Mutational analysis of a minibinder against a hemerythrin-like domain-containing protein

The target was a hemerythrin-like domain-containing protein from Bacillaceae.

Target sequence: MKRHEALNPLSHHHHHALVLALDMKRVGTSNEKKTYKQVLRDLINFWEQDGRNHFKDEEDILIPLYMNYAEEVEEEMIKKLLYQHAQFRSILMEIRNDTETKAELMQRLGELLDEHVRLEEREFFPIVEKTVPENYLYQANGQFHRDSYSGY

Starting binder sequence: DKIFKFLDRILAQLKLLKFRLKAMEKKGKGSKITKKYLKIIDELIDFIEDLIKFYRFIKKIKR

This is the structural model for those sequences.
Amino acid sequence: MKRHEALNPLSHHHHHALVLALDMKRVGTSNEKKTYKQVLRDLINFWEQDGRNHFKDEEDILIPLYMNYAEEVEEEMIKKLLYQHAQFRSILMEIRNDTETKAELMQRLGELLDEHVRLEEREFFPIVEKTVPENYLYQANGQFHRDSYSGY
Amino acid sequence: DKIFKFLDRILAQLKLLKFRLKAMEKKGKGSKITKKYLKIIDELIDFIEDLIKFYRFIKKIKR
């Protein structure tokens, strides 16, 4: 699906998040390609370099912008998005603060991340594109964090 | 585990309410009361976030 270019920074990050989520779901299974420790390192790097700011951009910029222009807000969708953000932060904190291998919890967090990204790409971003005037989407784009990782 | 899901749900609802009130202010429908509620909501969000950190700390030391 083609995405409005003003949302490209967020959608690019979503692709990266889906790749990570797959690795997380595979830890401790027969399909494991990276060890738990490698995936944990990737998850922490993802969060510290991009993911935290991605969630903040959605919470501080995109959701408020959508709610400002929506004639009738899809409140259950927004609540689910915010709940998933809170769940992700909370579970990540547990995994991060523990030295024990928590393969099942890592798998659950990967499932949550995958579900969250798909909700945004399939439901939230389309309604944002339909609801918010294009000039304000470009203005929001100018405010998004961009240099999450040193590259591209 | 149930306590974290509960706190996460409360946090999401408080943030949603915050965003609704901010949208009212931006549309010129806000008042002195709206600003007072936004301050209270921010304090509640901070409190819930602190509770989550506290329960995570307690859970960590029980291991």

All structures and binding changes described here were predicted by a computational model, and none was measured.

Predicted binding to the target rose with Asp8Glu, in the binder's first helix. Asp8 had packed against target Tyr83, Ala86 and Gln87. Glu8 kept these contacts and also reached target Ser90, forming a hydrogen bond. The extra methylene probably brought the carboxylate within range of the serine hydroxyl without changing the charge. This variant became the current lead.

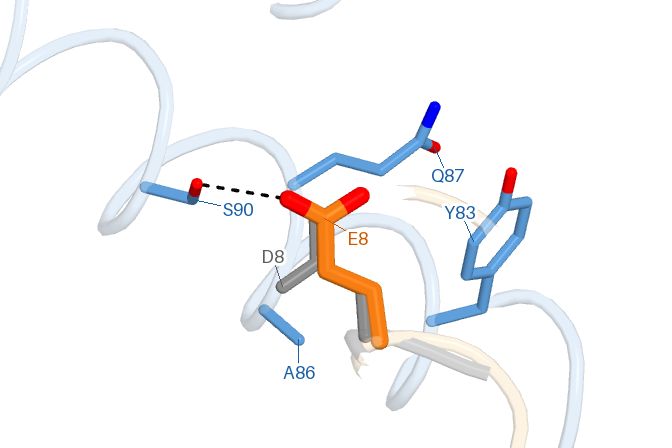
Asp8Glu beside target Tyr83, Ala86, Gln87 and Ser90, with the old side chain in gray, the new one in orange and target residues in blue. These views use one predicted model apiece and draw its polar contacts as dashes; the discussion ignores those that don't recur across predictions.

The Glu8Val/Ala12Gln/Phe19Trp/Arg56Phe variant was predicted to bind far worse than the current lead, and could not be placed reliably on the target. In the lead, binder Ala12 lay against target Leu82 and Tyr83, and Phe19 against target Glu59, Ile63, Pro64, Met67 and Leu82. Arg56, in the second helix, made polar bonds to target Ser90 and Glu94. The variant enlarged two packed side chains and removed hydrogen-bonding groups at positions 8 and 56, but no single mutation could be blamed.

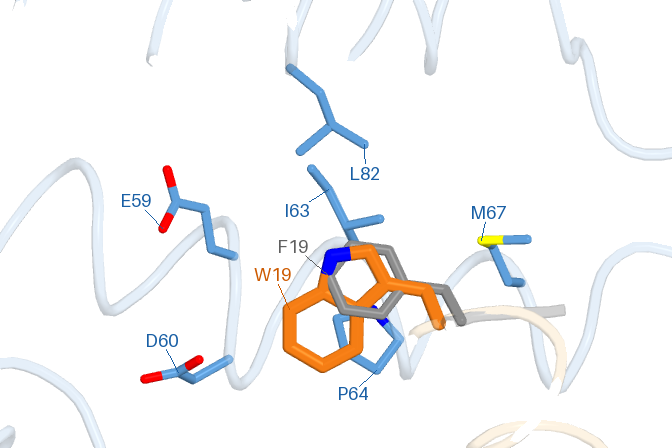
Phe19Trp with target Glu59, Asp60, Ile63, Pro64, Met67 and Leu82.

In modelled binding, the Phe4Ile variant was impaired. Both residues, near the start of the binder's first helix, only grazed target Ser90, so the contacts did not explain the loss. Phe4 was retained.

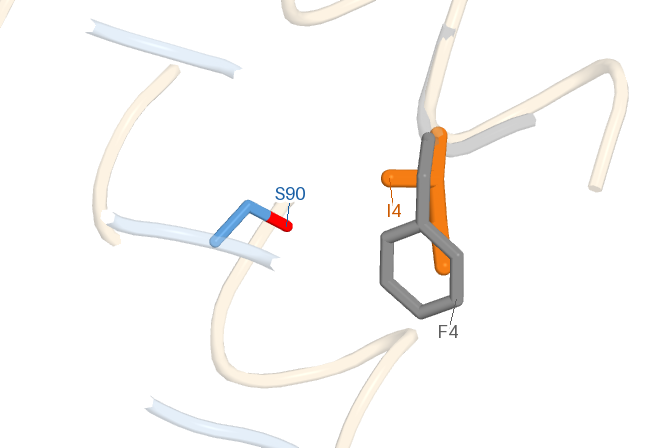
Phe4Ile near target Ser90.

With Gln13Tyr, computed binding came out about equal to that of the current lead. Binder Gln13 had rested against target Lys79, whereas the tyrosine made no persistent contact with the target. That packing therefore seemed to contribute little, and the mutation was not kept.

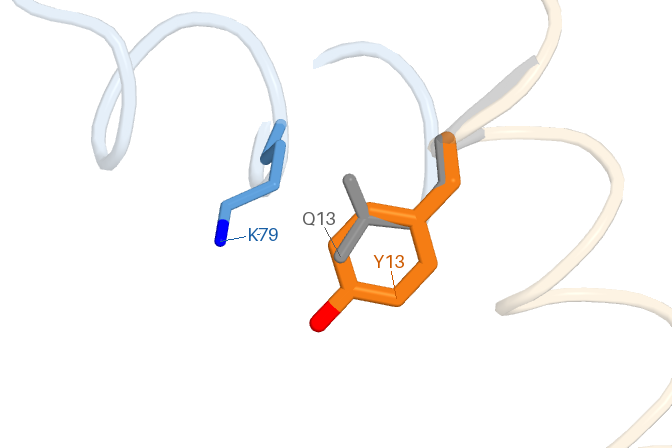
Gln13Tyr near target Lys79.

Predicted binding dropped with Leu11Tyr. Binder Leu11 had only brushed target Ala86, while the larger tyrosine packed against Ala86 and Tyr152, the target's C-terminal residue. Binder Glu49 also met Tyr152, and binder Lys15 was no longer close to the like charge of target Arg89. These apparently favorable changes did not account for the decline, and Leu11 stayed.

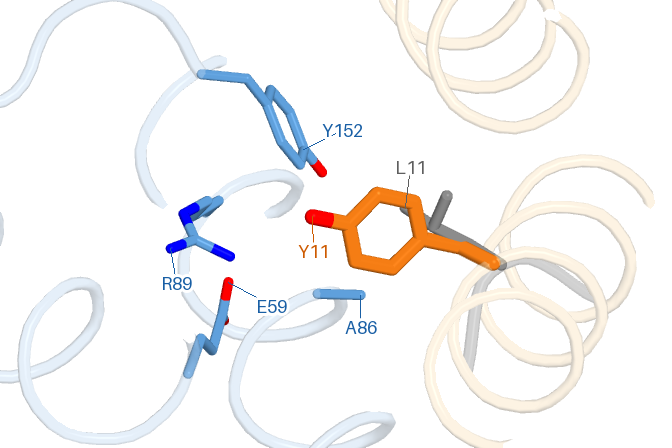
Leu11Tyr with target Glu59, Ala86, Arg89 and Tyr152.

For the Ile52Glu variant, the modelled interface bound much as before. Ile52, in the binder's second helix, had made marginal contact with target Ser90, and the glutamate formed a hydrogen bond to it. Meanwhile, binder Gln13, Lys53 and Arg56 lost their packing against target Lys79, Met93 and Ser90, respectively. These losses may have offset the new bond, and the lead was unchanged.

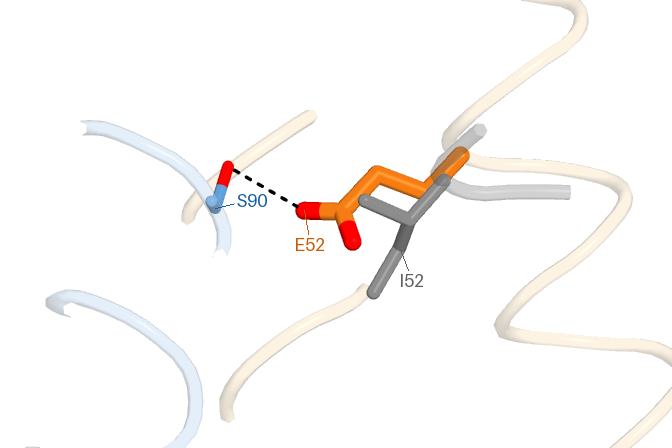
Ile52Glu beside target Ser90.

The Arg9Lys variant was essentially unchanged in predicted binding. Both binder residues packed against target Tyr83, suggesting that either long, positively charged side chain could lie along the ring and that the guanidinium group was not required. Arg9 remained in place.

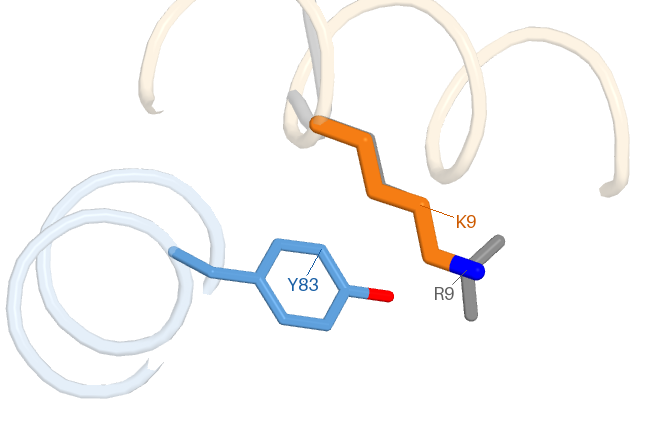
Arg9Lys beside target Tyr83.

With Phe19Ile, computed binding was weaker than for the current lead. The isoleucine kept contact with target Ile63, Pro64 and Met67 but did not reach Glu59 or Leu82. Binder Lys15 and Lys26 also lost their packing against target Leu82 and Asn68, respectively, although binder Leu16 gained contact with target Glu75. In this background, the smaller, branched side chain probably covered the largely hydrophobic patch less fully than the ring had. The variant was set aside.

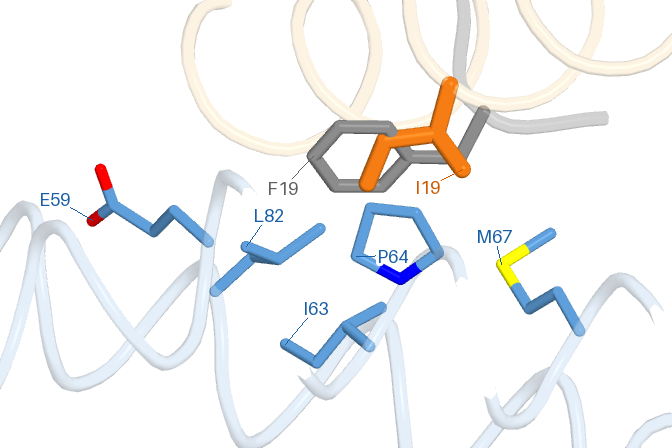
Phe19Ile with target Glu59, Ile63, Pro64, Met67 and Leu82.

Given Glu8Ile, predicted binding fell sharply, and the model found no dependable binding orientation. Isoleucine could not reproduce the hydrogen bond from binder Glu8 to target Ser90. However, the starting Asp8 had also lacked that bond and still docked, so the site more likely needed an acidic or polar side chain beside target Tyr83, Gln87 and Ser90. This also suggested that Glu8Val could have contributed to the earlier combined loss. Glu8 was retained.

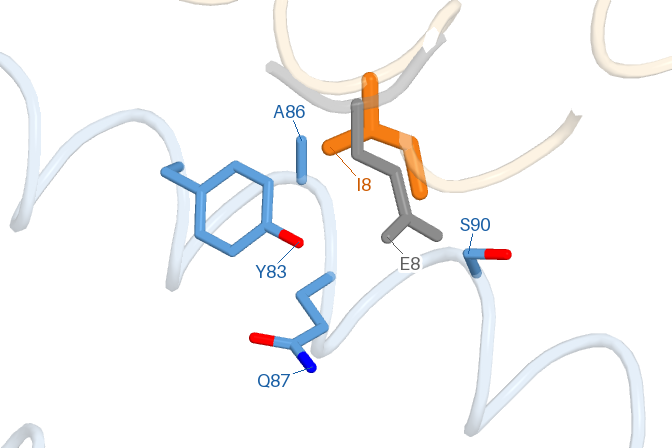
Glu8Ile with target Tyr83, Ala86, Gln87 and Ser90.

The Lys5Leu/Phe19Ile/Arg20Tyr/Ile52Leu variant was expected to bind far worse, and its position on the target was uncertain. Binder Lys5 and Ile52 had only skimmed target Tyr83 and Ser90, respectively. Binder Arg20 had packed against target Met67 and formed a salt bridge with Glu75, which a neutral tyrosine could not maintain. Losing that bridge may have compounded the cost of Phe19Ile, but the effects were not separated, and the variant was discarded.

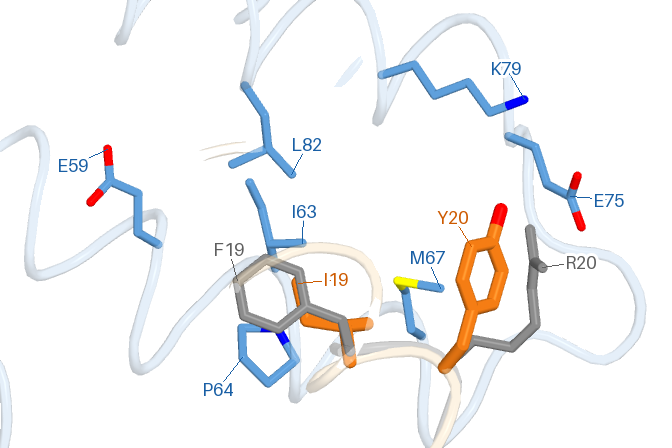
Phe19Ile and Arg20Tyr with target Glu59, Ile63, Pro64, Met67, Glu75, Lys79 and Leu82.

In modelled binding, the Arg56Val variant was improved. Binder Arg56 had hydrogen-bonded to the side chain and backbone of target Ser90, formed a salt bridge with Glu94, and packed against both and Met93. Valine kept only the packing against Met93 and Glu94, while binder Phe4 settled against target Ser90. A compact nonpolar residue may have suited the methionine surface while avoiding the cost of immobilizing and desolvating an arginine. Binder Lys59 still paired with target Glu94, which perhaps made the lost bridge dispensable. This variant became the current lead.

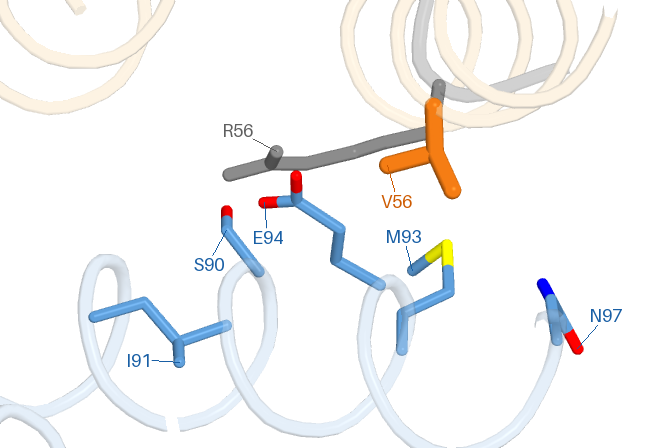
Arg56Val with target Ser90, Ile91, Met93, Glu94 and Asn97.

With Glu8Leu/Ile52Val/Lys59Gly/Lys62Tyr, computed binding came out far weaker than for the current lead, with no well-defined complex. Binder Ile52 had made little contact with the target, and Lys62, beyond the second helix, had made no lasting contact. Lys59Gly removed the remaining salt bridge to target Glu94 and introduced a residue that tends to destabilize helices. Glu8Leu again put a hydrophobic side chain at position 8, consistent with the Glu8Ile result, although its share of the loss was unknown. None of these mutations was kept.

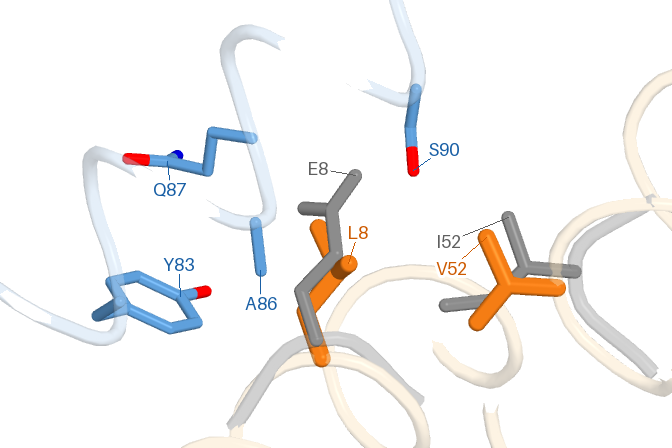
Glu8Leu and Ile52Val with target Tyr83, Ala86, Gln87 and Ser90.

Predicted binding stayed about level with Leu16Phe. Binder Leu16 had packed against target Met67, Ile78 and Lys79, and the phenylalanine extended this contact to Val73 and Glu75. Binder Arg20, one helical turn away, lost its packing against target Met67. The site thus accommodated a ring, but the gain may have been cancelled by this loss, and the lead kept Leu16.

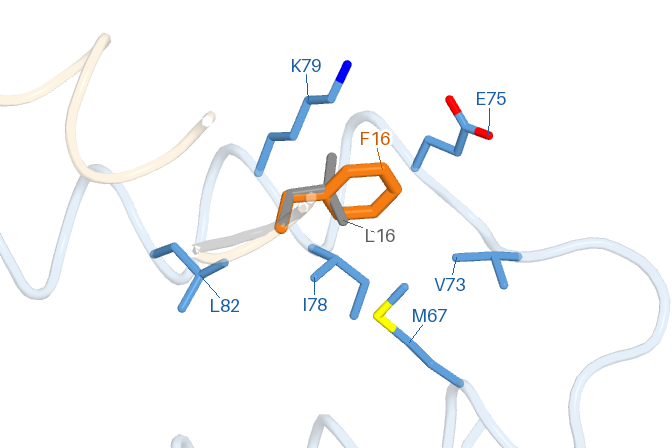
Leu16Phe with target Met67, Val73, Glu75, Ile78, Lys79 and Leu82.

For the Ala12Trp/Lys15Tyr/Arg20Tyr/Ala23Ile variant, the interface was predicted to bind far worse, and no reliable docked structure emerged. A tryptophan may have been too large for the space that binder Ala12 occupied against target Leu82 and Tyr83. The tyrosines could not form the salt bridges that binder Lys15 and Arg20 had made with target Glu59 and Glu75, respectively. Binder Ala23 had been only lightly in contact with target Met67 and Asn68. Crowding and lost charge pairing were both plausible causes, and the variant was not pursued.

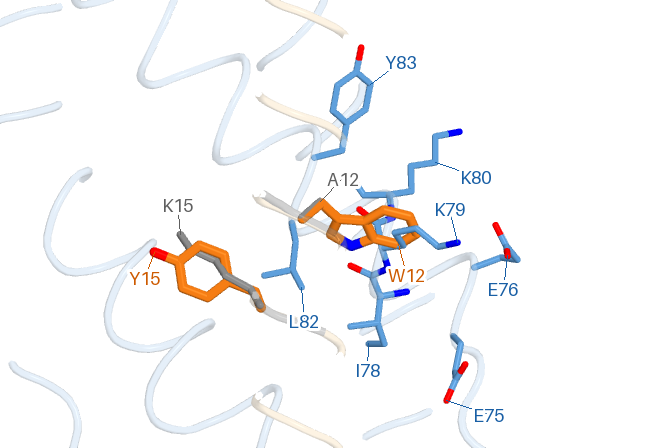
Ala12Trp and Lys15Tyr, laid onto the current lead's pose, with target Glu75, Glu76, Ile78, Lys79, Lys80, Leu82 and Tyr83.

The Ile3Thr/Leu16Phe/Phe19Ile/Ala23Ile variant was improved in computed binding. Binder position 3 made no stable contact with the target before or after. Phe16 again spread across target Met67, Val73, Glu75, Ile78 and Lys79, while Ile19 touched only Pro64 and Met67. Ile23 packed against target Met67 and Asn68, which the alanine had scarcely reached. Binder Gln13 gained a hydrogen bond to target Lys79, whereas binder Lys15 lost its packing against target Leu82, and binder Lys26 and Lys27 lost theirs against target Asn68.

Alone, Leu16Phe had been neutral and Phe19Ile unfavorable. Larger residues at positions 16 and 23 may have compensated for the smaller one between them, redistributing hydrophobic bulk around target Met67. Neither Ala23Ile nor Ile3Thr was tested alone, so the gain could be credited only to the combination, which became the current lead.

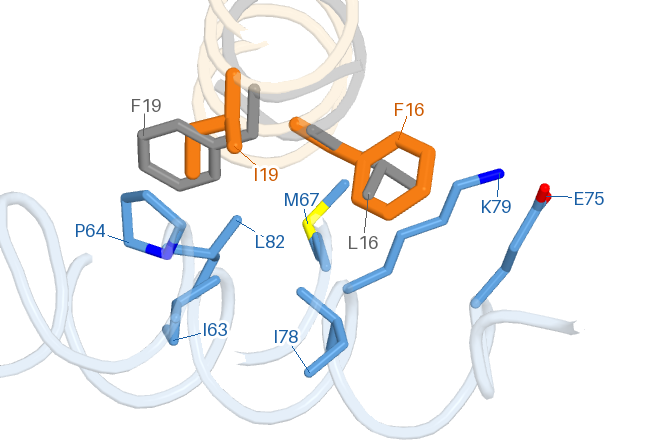
Leu16Phe and Phe19Ile with target Ile63, Pro64, Met67, Glu75, Ile78, Lys79 and Leu82.

With Lys22Gln, predicted binding was about the same as for the current lead. Neither residue at this position in the binder's first helix held a contact with the target, which probably explained why removing the charge mattered little. Lys22 was retained.

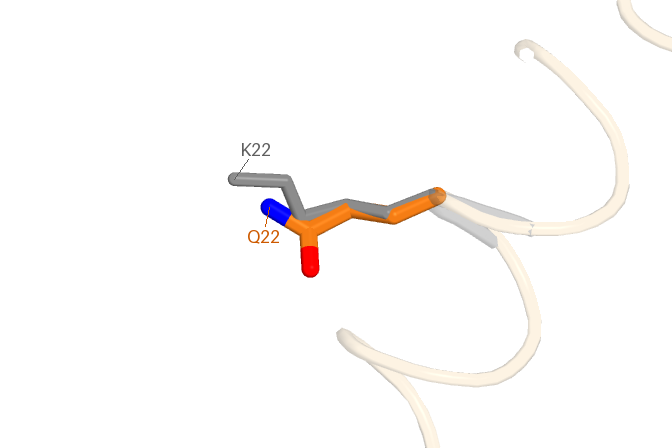
Lys22Gln, with no target residue close enough to be drawn.

The best design overall therefore carried Ile3Thr/Asp8Glu/Leu16Phe/Phe19Ile/Ala23Ile/Arg56Val. Its interface was modelled with confidence, and it was predicted to bind far better than the starting binder.

Final binder sequence: DKTFKFLERILAQLKFLKIRLKIMEKKGKGSKITKKYLKIIDELIDFIEDLIKFYVFIKKIKR

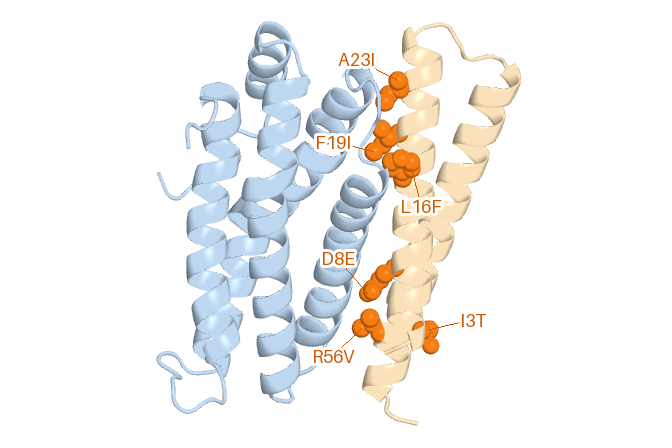
The final complex, with the target in pale blue, the binder in pale orange and side chains that differ from the start as orange spheres.

Taken together, the predictions favored an acidic residue at binder position 8, preferably a glutamate long enough to hydrogen-bond to target Ser90. They also favored hydrophobic coverage around target Met67, best supplied by binder Phe16, Ile19 and Ile23 together, and a compact valine at position 56 against target Met93 and Glu94. The best design retained the small Ala12 against target Leu82 and Tyr83, and Arg9 along Tyr83, where lysine had served about as well. It also kept salt bridges from binder Arg20 to target Glu75 and from binder Lys59 to target Glu94, although positions 12, 20 and 59 were never changed in isolation.

The predictions argued most strongly against a hydrophobic residue at binder position 8. They also disfavored Phe4Ile, Leu11Tyr and Phe19Ile without accompanying changes. Enlarging Ala12 or removing the positive charge at positions 15, 20 or 59 appeared risky, though only on the evidence of combined variants. Additional contacts did not by themselves ensure better predicted binding.